An isoleucine on a loop of the target, a DUF1934 domain-containing protein from Solibacillus, is the landmark of this site: the first and second helices of the starting design, a 92-residue minibinder, both lean against it.

Target sequence: MVKDTGKTVKIKIVSSINPTDGELEKYEMCLEGNHIEKGGSSYLRYEEVQEDLEIQTTVKLTENRSVIMRKGGVNMRLPLNPERREDGHYESPIGSLPITTNTHQLSLEVKKGSQVSGRFLTQYDLIIGGSSVGHYTLEIHYSEV

Starting binder sequence: MSEEIREKVEKVLRKYGKEVRKIPKRWERTESYIIAALVLVQLRGLEISEEELKELEEELYEILRVFAKDEENARRKARKFIERFVEKQRRR

Here is the predicted structure of the unmutated complex.
């Protein structure tokens, strides 16, 4: 059952992965999602459907300590803190393990006005099992429909 | 490699492989690292010989090379997974 909280936004995601053992990969997506205000914090929530898999992503919109949470076919928590490396986790049916982020940039630009609009940008290294997967860039533009 | 170790490795590969086929393509590289890490999680606390560690390193290499363009890099990462695992085994 989908819970409808917050305001509907159009979301444009521009992301890239510069893997340590492969070629640079870029992705661009346009989605609809929700901008949610909860406990003095703002969040962006959207869903991706790929093949038969549904993945919900929640992003805490802040420039200090953010977090990206994914549920569904992929279950993970990625804390983003420019001040230090932080451990999140990956959950699976056969076990869970820590995943580490090394955050190089975290910024949020919020436009003033009656309508919800802004830009979230983060750059981080993802580390699993002591090895870097690569350098990630995630840029999200959102605006109230 | 002992049957106990092989059974645990295959448990991860059989179970996780069925779920990975549905993962969005942009996350397949991350999943290979997760699978490698999960293999080693299953083996924590077991006594593993140096010869068995070499066999495990080869198994991890096979997992990691699926998405690697550079075999040397995949072998280096597999070795790093093993080194980290050995360090954790010693610290309890």
């Amino acid at each position: 059952m989908v819970k409808d909280t917050g305001k509907t936004v159009k979301i444009k995601i521009v992301s890239s992965i510069n893997p340590t053992d492969g070629e640079l990969e870029k992705y661009e997506m346009c989605l609809e999602g929700n901008h949610i205000e909860k406990g003095g914090s703002s969040y962006l929530r959207y869903e991706e459907v790929q093949e038969d898999l549904e993945i919900q992503t929640t992003v805490k919109l802040t420039e200090n300590r953010s977090v990206i949470m994914r549920k569904g076919g992929v279950n993970m928590r990625l804390p983003l803190n420019p001040e230090r490396r932080e451990d999140g986790h990956y959950e699976s049916p056969i076990g869970s393990l820590p995943i580490t982020t090394n955050t190089h940039q975290l910024s949020l630009e919020v436009k003033k006005g009656s309508q919800v609009s802004g830009r979230f940008l983060t750059q981080y290294d993802l580390i699993i099992g002591g090895s870097s997967v690569g350098h990630y860039t995630l840029e999200i533009h959102y605006s109230e429909v | 490699m002992s049957e106990e170790i092989r059974e645990k490795v295959e448990k991860v590969l059989r179970k996780y492989g069925k779920e990975v086929r549905k993962i969005p393509k942009r996350w397949e590289r991350t999943e290979s690292y997760i699978i490698a890490a999960l293999v080693l999680v299953q083996l924590r606390g077991l006594e593993i010989s140096e010869e068995e560690l070499k066999e495990l390193e080869e198994e991890l290499y096979e997992i990691l090379r699926v998405f690697a363009k550079d075999e040397e890099n995949a072998r280096r990462k597999a070795r790093k997974f093993i080194e980290r695992f050995v360090e954790k085994q010693r610290r309890r």

All structures here are models, and every effect on binding is predicted from them rather than measured. Each mutant is made from, and compared with, the reference, meaning the best design so far.

What does F81N do in binder helix 4, where the phenylalanine rests on target I128 and G129?

Result: The replacement is expected to reduce affinity, so F81 stays. The mutant cannot be placed reliably on the target, but a small polar amide is probably a poor partner for this nonpolar patch.

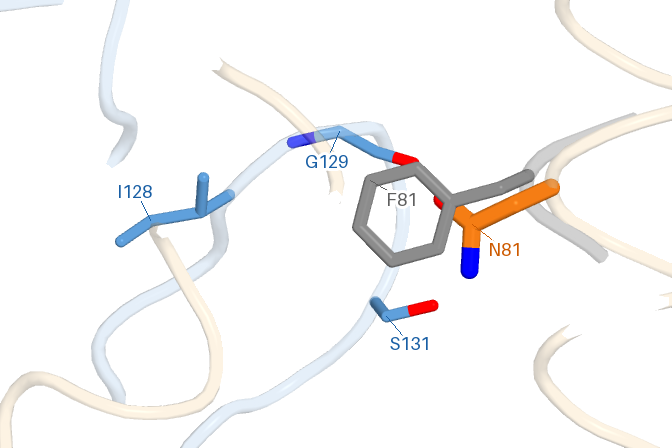
Binder F81N near target I128, G129 and S131, overlaid on the reference pose, with the old side chain gray, the new one orange and target residues blue. Only one of the repeated predictions is pictured each time, with dashes for its possible hydrogen bonds; the discussion ignores those that don't recur across predictions.

Binder R26 lies against target Y27 and forms a salt bridge with E48, while binder I34 touches target Y90. How does R26Q/I34N fare?

Result: Reduced affinity is predicted, and neither replacement is kept. The binding geometry is uncertain. Losing the charge, the hydrophobic side chain or both from helix 2 could be responsible.

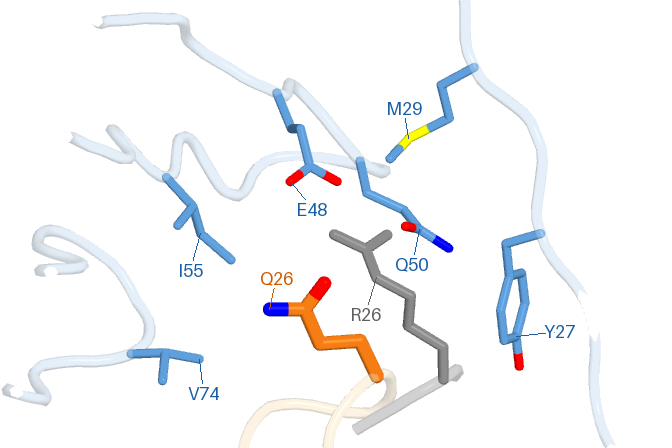
Binder R26Q, overlaid on the reference pose, near target Y27, M29 and E48.

Neither E19 in binder helix 1 nor V41 in helix 2 makes steady contact with the target. What comes of E19Y/V41Y?

Result: This pair is expected to enhance affinity and becomes the reference. Y19 meets target P93, and Y41 lies on target L97 and P98, although binder Q42 loses its hydrogen bond to the target I94 backbone. Aromatic rings pack well against proline, which may explain the gain, but neither tyrosine can be credited alone.

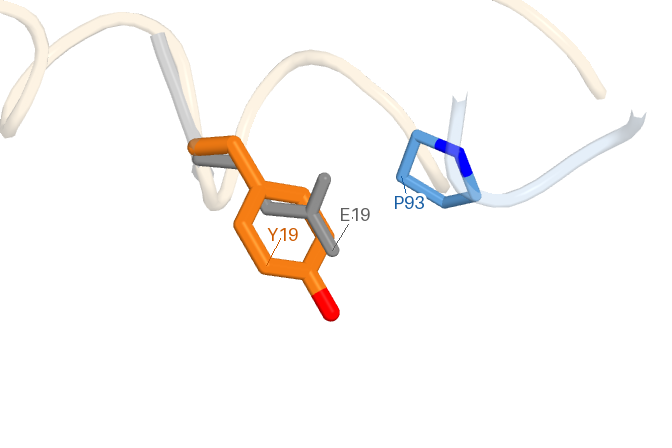
Binder E19Y beside target P93.

Binder K25, early in helix 2, only grazes target Q50. Does K25R matter?

Result: Although the charge is preserved, the mutant is expected to reduce affinity, and K25 remains. The arginine just brushes target Y27. Elsewhere, binder W27 gains contact with target E48, and binder K77 loses its hydrogen bond to target T20. These shifts offer no clear explanation.

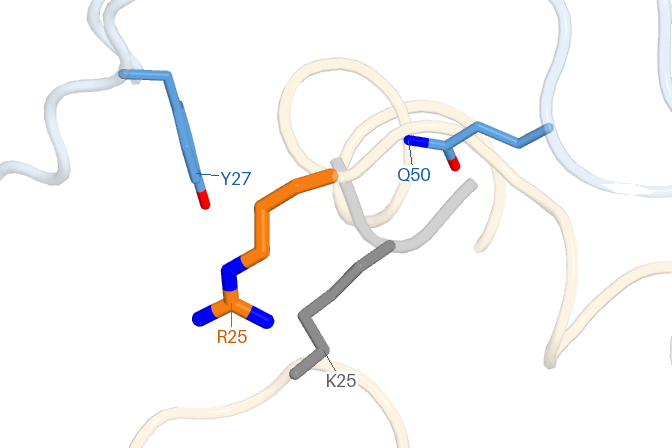
Binder K25R with target Y27 and Q50.

What about Y41I/K77T, given that binder Y41 covers target L97 and P98, and binder K77 hydrogen-bonds to target T20 and touches D21?

Result: Predicted affinity is about the same, and the reference stands. I41 hardly reaches target L97, and T77 only skims target S131. Either the lost contacts contribute little, or the replacements offset each other.

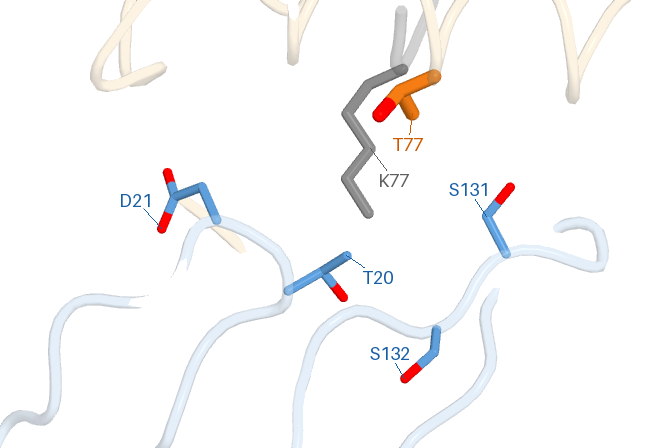
Binder K77T with target T20, D21, S131 and S132.

In binder helix 2, Y33 hydrogen-bonds to target D21 and sits against V133. What follows from Y33D?

Result: Aspartate is expected to reduce affinity and is not adopted. No dependable pose emerges. Plausibly, the replacement uncovers target V133 while bringing a negative charge toward the acidic D21.

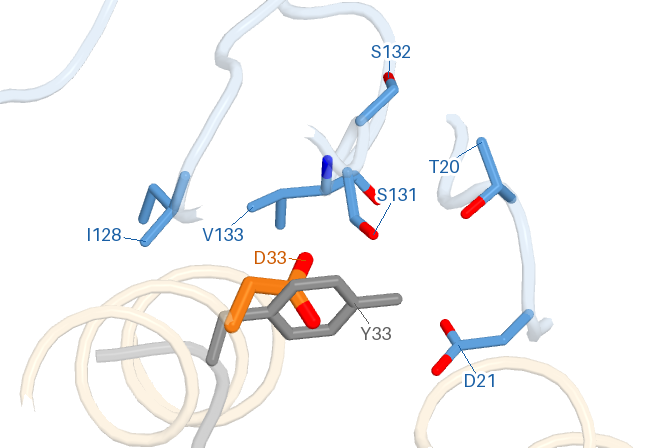
Binder Y33D, overlaid on the reference pose, near target D21, I128 and V133.

How does K77M affect binder helix 4, where the lysine hydrogen-bonds to target T20 and leans on D21?

Result: Enhanced affinity is predicted, and M77 joins the reference. Methionine packs against target T20 without the hydrogen bond, while binder K22 loses touch with target L53. A flexible, uncharged chain may cover this edge without the cost of stripping water from lysine, whereas threonine is probably too short.

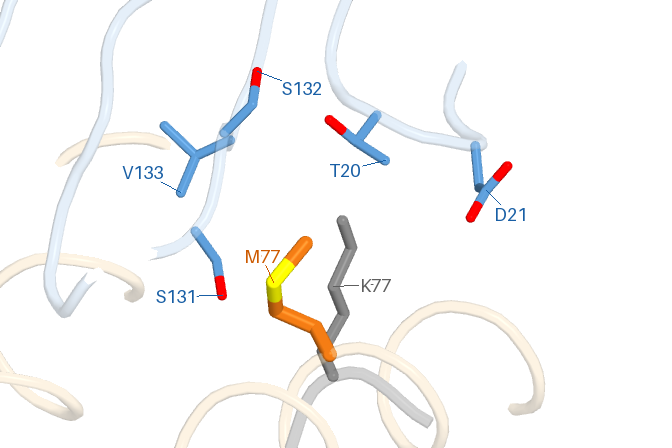
Binder K77M with target T20, D21 and S131 to V133.

Binder I35, in helix 2, has no lasting target contact. What is the effect of I35A?

Result: The smaller residue is expected to enhance affinity and is carried forward. A35 scarcely meets target I94, but binder Y16 and Y19 now settle on that isoleucine as binder V12 leaves it, among other shifts. Removing bulk may let the helices fit around the target loop more comfortably.

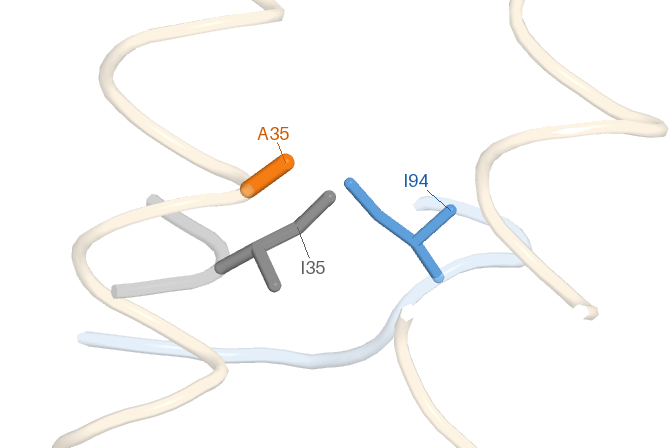
Binder I35A beside target I94.

Binder Y19 now hydrogen-bonds to target Y90 and spans S92, P93 and I94. What happens with Y19V?

Result: This mutant is expected to reduce affinity sharply, so Y19 stays. Valine still touches target P93 and I94 but misses Y90 and S92, and binder N73 and R76 lose polar bonds to target D21. A short, branched side chain apparently cannot cover the loop as a ring does.

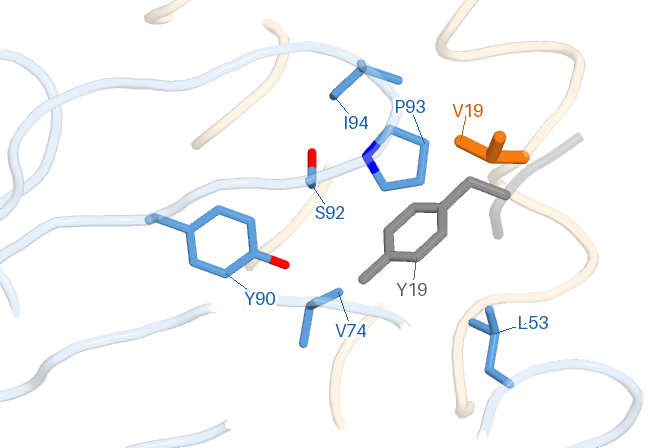
Binder Y19V with target Y90, S92, P93 and I94.

At the end of binder helix 1, K22 lies against target D52 in a salt bridge. How does K22V compare?

Result: A large reduction in affinity is predicted, and K22 is retained. The mutant has no trustworthy pose, but valine cannot pair with a carboxylate, making the lost salt bridge a likely cause.

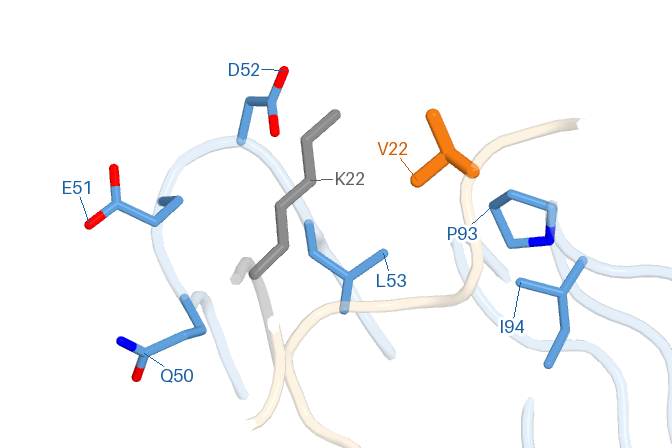
Binder K22V, overlaid on the reference pose, near target E51, D52 and L53.

What if Y19R puts arginine in place of the binder ring that contacts target Y90 and S92 to I94?

Result: It is expected to reduce affinity, and the reference is unchanged. R19 keeps target P93 and I94 and hydrogen-bonds to the G73 backbone, but gives up Y90 and S92. Its long chain seems to substitute only partly for an aromatic face.

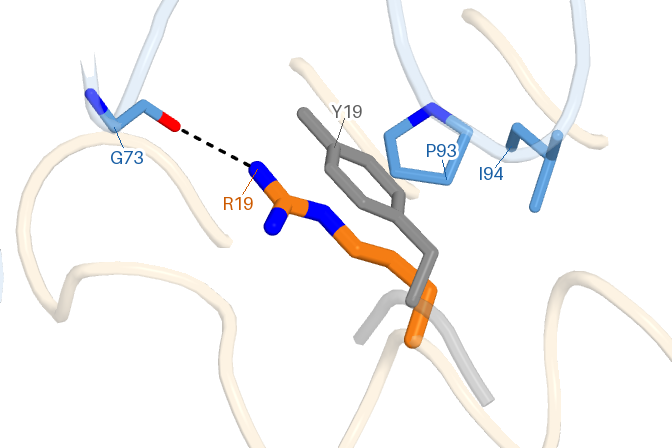
Binder Y19R with target G73, P93 and I94, the old binder overlaid on the new pose.

Binder R26 rests on target Y27 and M29 and pairs with E48, close to the target's positively charged R70. What does R26N bring?

Result: The prediction is reduced affinity, so arginine stays. N26 still touches target Y27 and M29, with a hydrogen bond to E48 replacing the salt bridge. The charged pairing may be worth more than relief from repulsion by R70, though contacts also shift elsewhere.

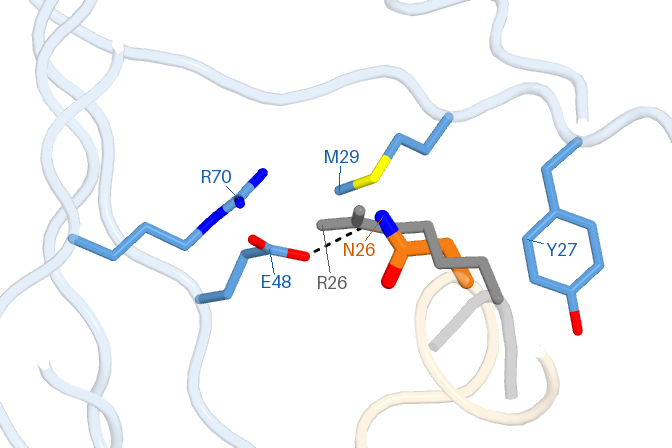
Binder R26N with target Y27, M29, E48 and R70.

Midway along binder helix 2, I34 contacts target Y90. How does I34M turn out?

Result: Methionine is expected to enhance affinity and enters the reference. It keeps target Y90 and also reaches I99 and I128, while binder F81 loses contact with target V133. A longer, unbranched nonpolar chain probably fills this hydrophobic patch better, consistent with the earlier setback involving polar asparagine here.

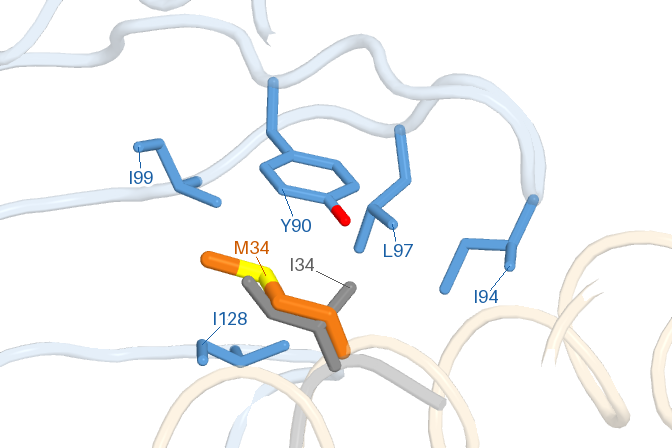
Binder I34M among target Y90, I99 and I128.

With binder K22 paired to target D52, and binder A35 just grazing target I94, what does K22A/A35V do?

Result: Together they are expected to reduce affinity greatly, and both are dropped. A22 touches target L53 but forms no salt bridge, and V35 still only grazes I94. The lost charge echoes K22V, though renewed bulk at binder position 35 could contribute too.

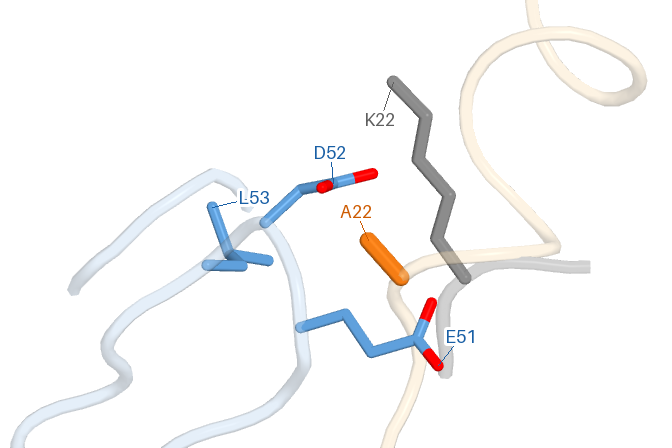
Binder K22A with target E51, D52 and L53.

Binder Y33 hydrogen-bonds to target D21 and touches V133, while binder L38 lies along target I94 to L97. Where does Y33F/L38I rank?

Result: It is expected to leave affinity essentially unchanged and is not carried forward. F33 keeps target V133 without the hydrogen bond, and I38 contacts target Y90, I94, G95 and L97. Unless opposing effects cancel, the ring at binder position 33 seems more important than its hydroxyl.

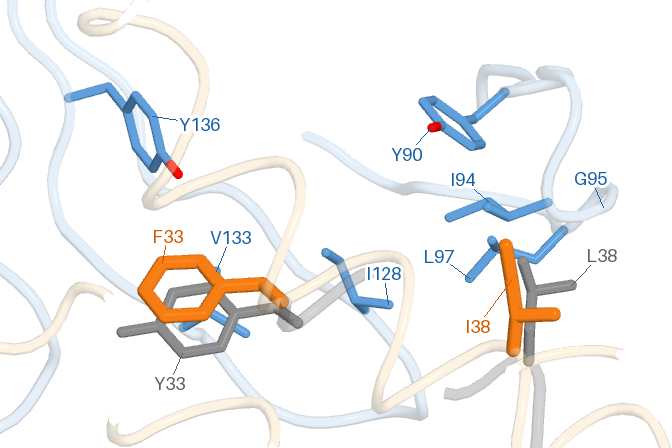
Binder L38I and Y33F with target Y90, I94, L97 and V133.

What of Y19F/R84Q, with binder Y19 now against target V74 and S92 to I94, and R84 of binder helix 4 against target G130?

Result: Enhanced affinity is expected, making this mutant the reference. F19 keeps those neighbours and adds target L53, Q84 still touches target G130, and binder A68 gains contact with target D21. Phenylalanine may suit its largely nonpolar surroundings better, but its share cannot be separated from that of Q84.

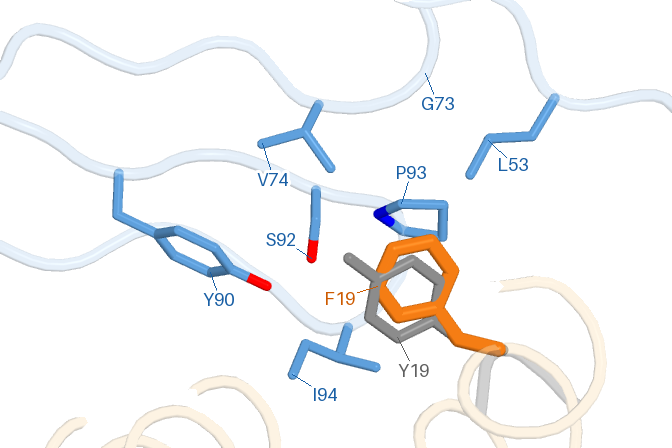
Binder Y19F with target L53, V74, S92, P93 and I94.

In binder helix 2, K25 brushes target Y27, and A37 lies just within reach of target L97, I128 and G129. How does K25R/A37L fare?

Result: The pair is expected to reduce affinity substantially and is set aside. R25 finds no steady partner, and L37 presses on target I128 and S131. Binder R29 and Y33 lose their polar bonds to target D21, suggesting that leucine nudges the helix, although K25R was already unfavorable alone.

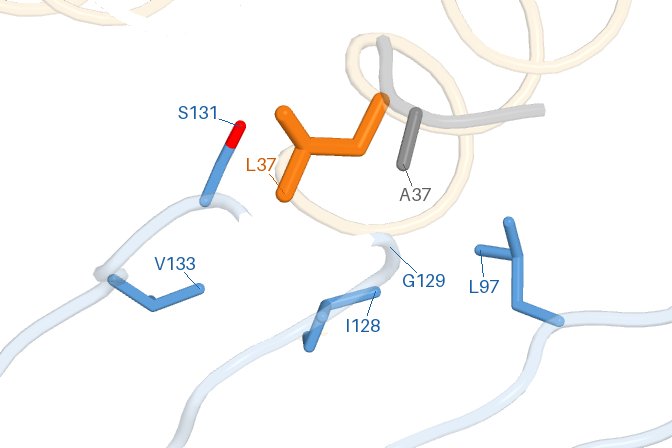
Binder A37L with target L97, I128, G129 and S131.

Binder Y33 engages target D21 and V133, and binder M77 rests on target T20 and D21. What happens with Y33V/M77Y?

Result: Greatly reduced affinity is predicted, so neither is kept. The binder shifts on the target, with V33 touching target V133 and Y77 meeting target P19. Salt bridges from binder K22 to target D52 and from binder R29 to target D21 disappear. Shrinking one side chain while enlarging another may upset the fit, and either could dominate.

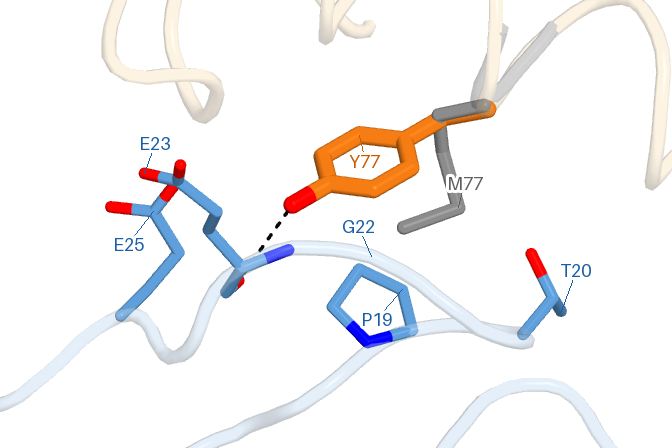
Binder M77Y near target P19, T20 and E23, the old binder overlaid on the new pose.

T30 in binder helix 2 hydrogen-bonds to target Y136. What is the effect of T30R?

Result: This replacement is expected to reduce affinity, and T30 stays. Arginine reaches target L126 but loses the hydrogen bond and approaches target R70, while binder K22 loses its salt bridge. Charge repulsion and extra bulk are both plausible causes.

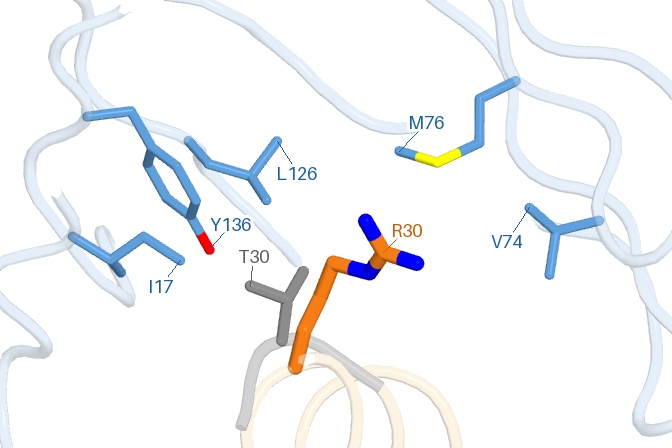
Binder T30R with target M76, L126 and Y136.

The best design overall is the Y19F/R84Q mutant, which differs from the start by E19F/I34M/I35A/V41Y/K77M/R84Q. Its interface is modelled with confidence, and these replacements together are expected to enhance affinity greatly.

Final binder sequence: MSEEIREKVEKVLRKYGKFVRKIPKRWERTESYMAAALVLYQLRGLEISEEELKELEEELYEILRVFAKDEENARRMARKFIEQFVEKQRRR

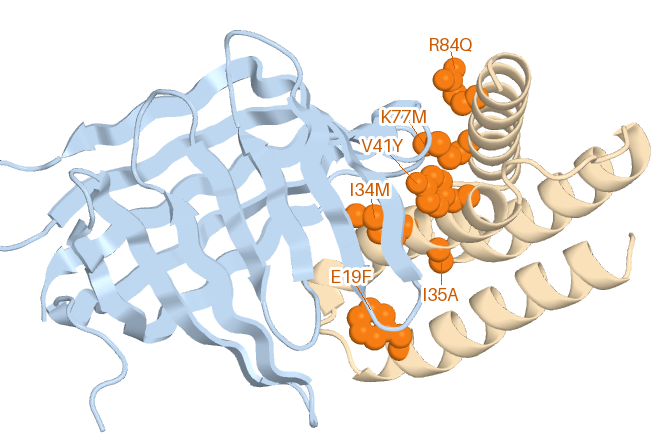
The whole final complex, with the target pale blue, the binder pale orange and side chains that differ from the start as orange spheres.

What does this target want from a binder?

The predictions favor nonpolar coverage of the target's P93 and I94 loop and the neighbouring strands. On the binder, that means an aromatic ring at 19, methionine at 34 reaching toward target Y90, I99 and I128, and a small alanine at 35. Leucine or isoleucine appears acceptable at binder position 38, and the need for tyrosine at 41 is uncertain. Toward target T20, V133 and G129, they favor a binder with methionine at 77, tyrosine or phenylalanine at 33, and phenylalanine at 81.

Around this packing, the predictions favor matched polar partners: binder K22 with target D52, binder R26 with target E48, and binder T30 with target Y136. They disfavor removing those positive charges, putting short polar residues at binder positions 33 or 81, valine at 19, or arginine at 19, 25 or 30. Added bulk at binder position 37 and a ring at 77 also look risky, though each appears only alongside another replacement.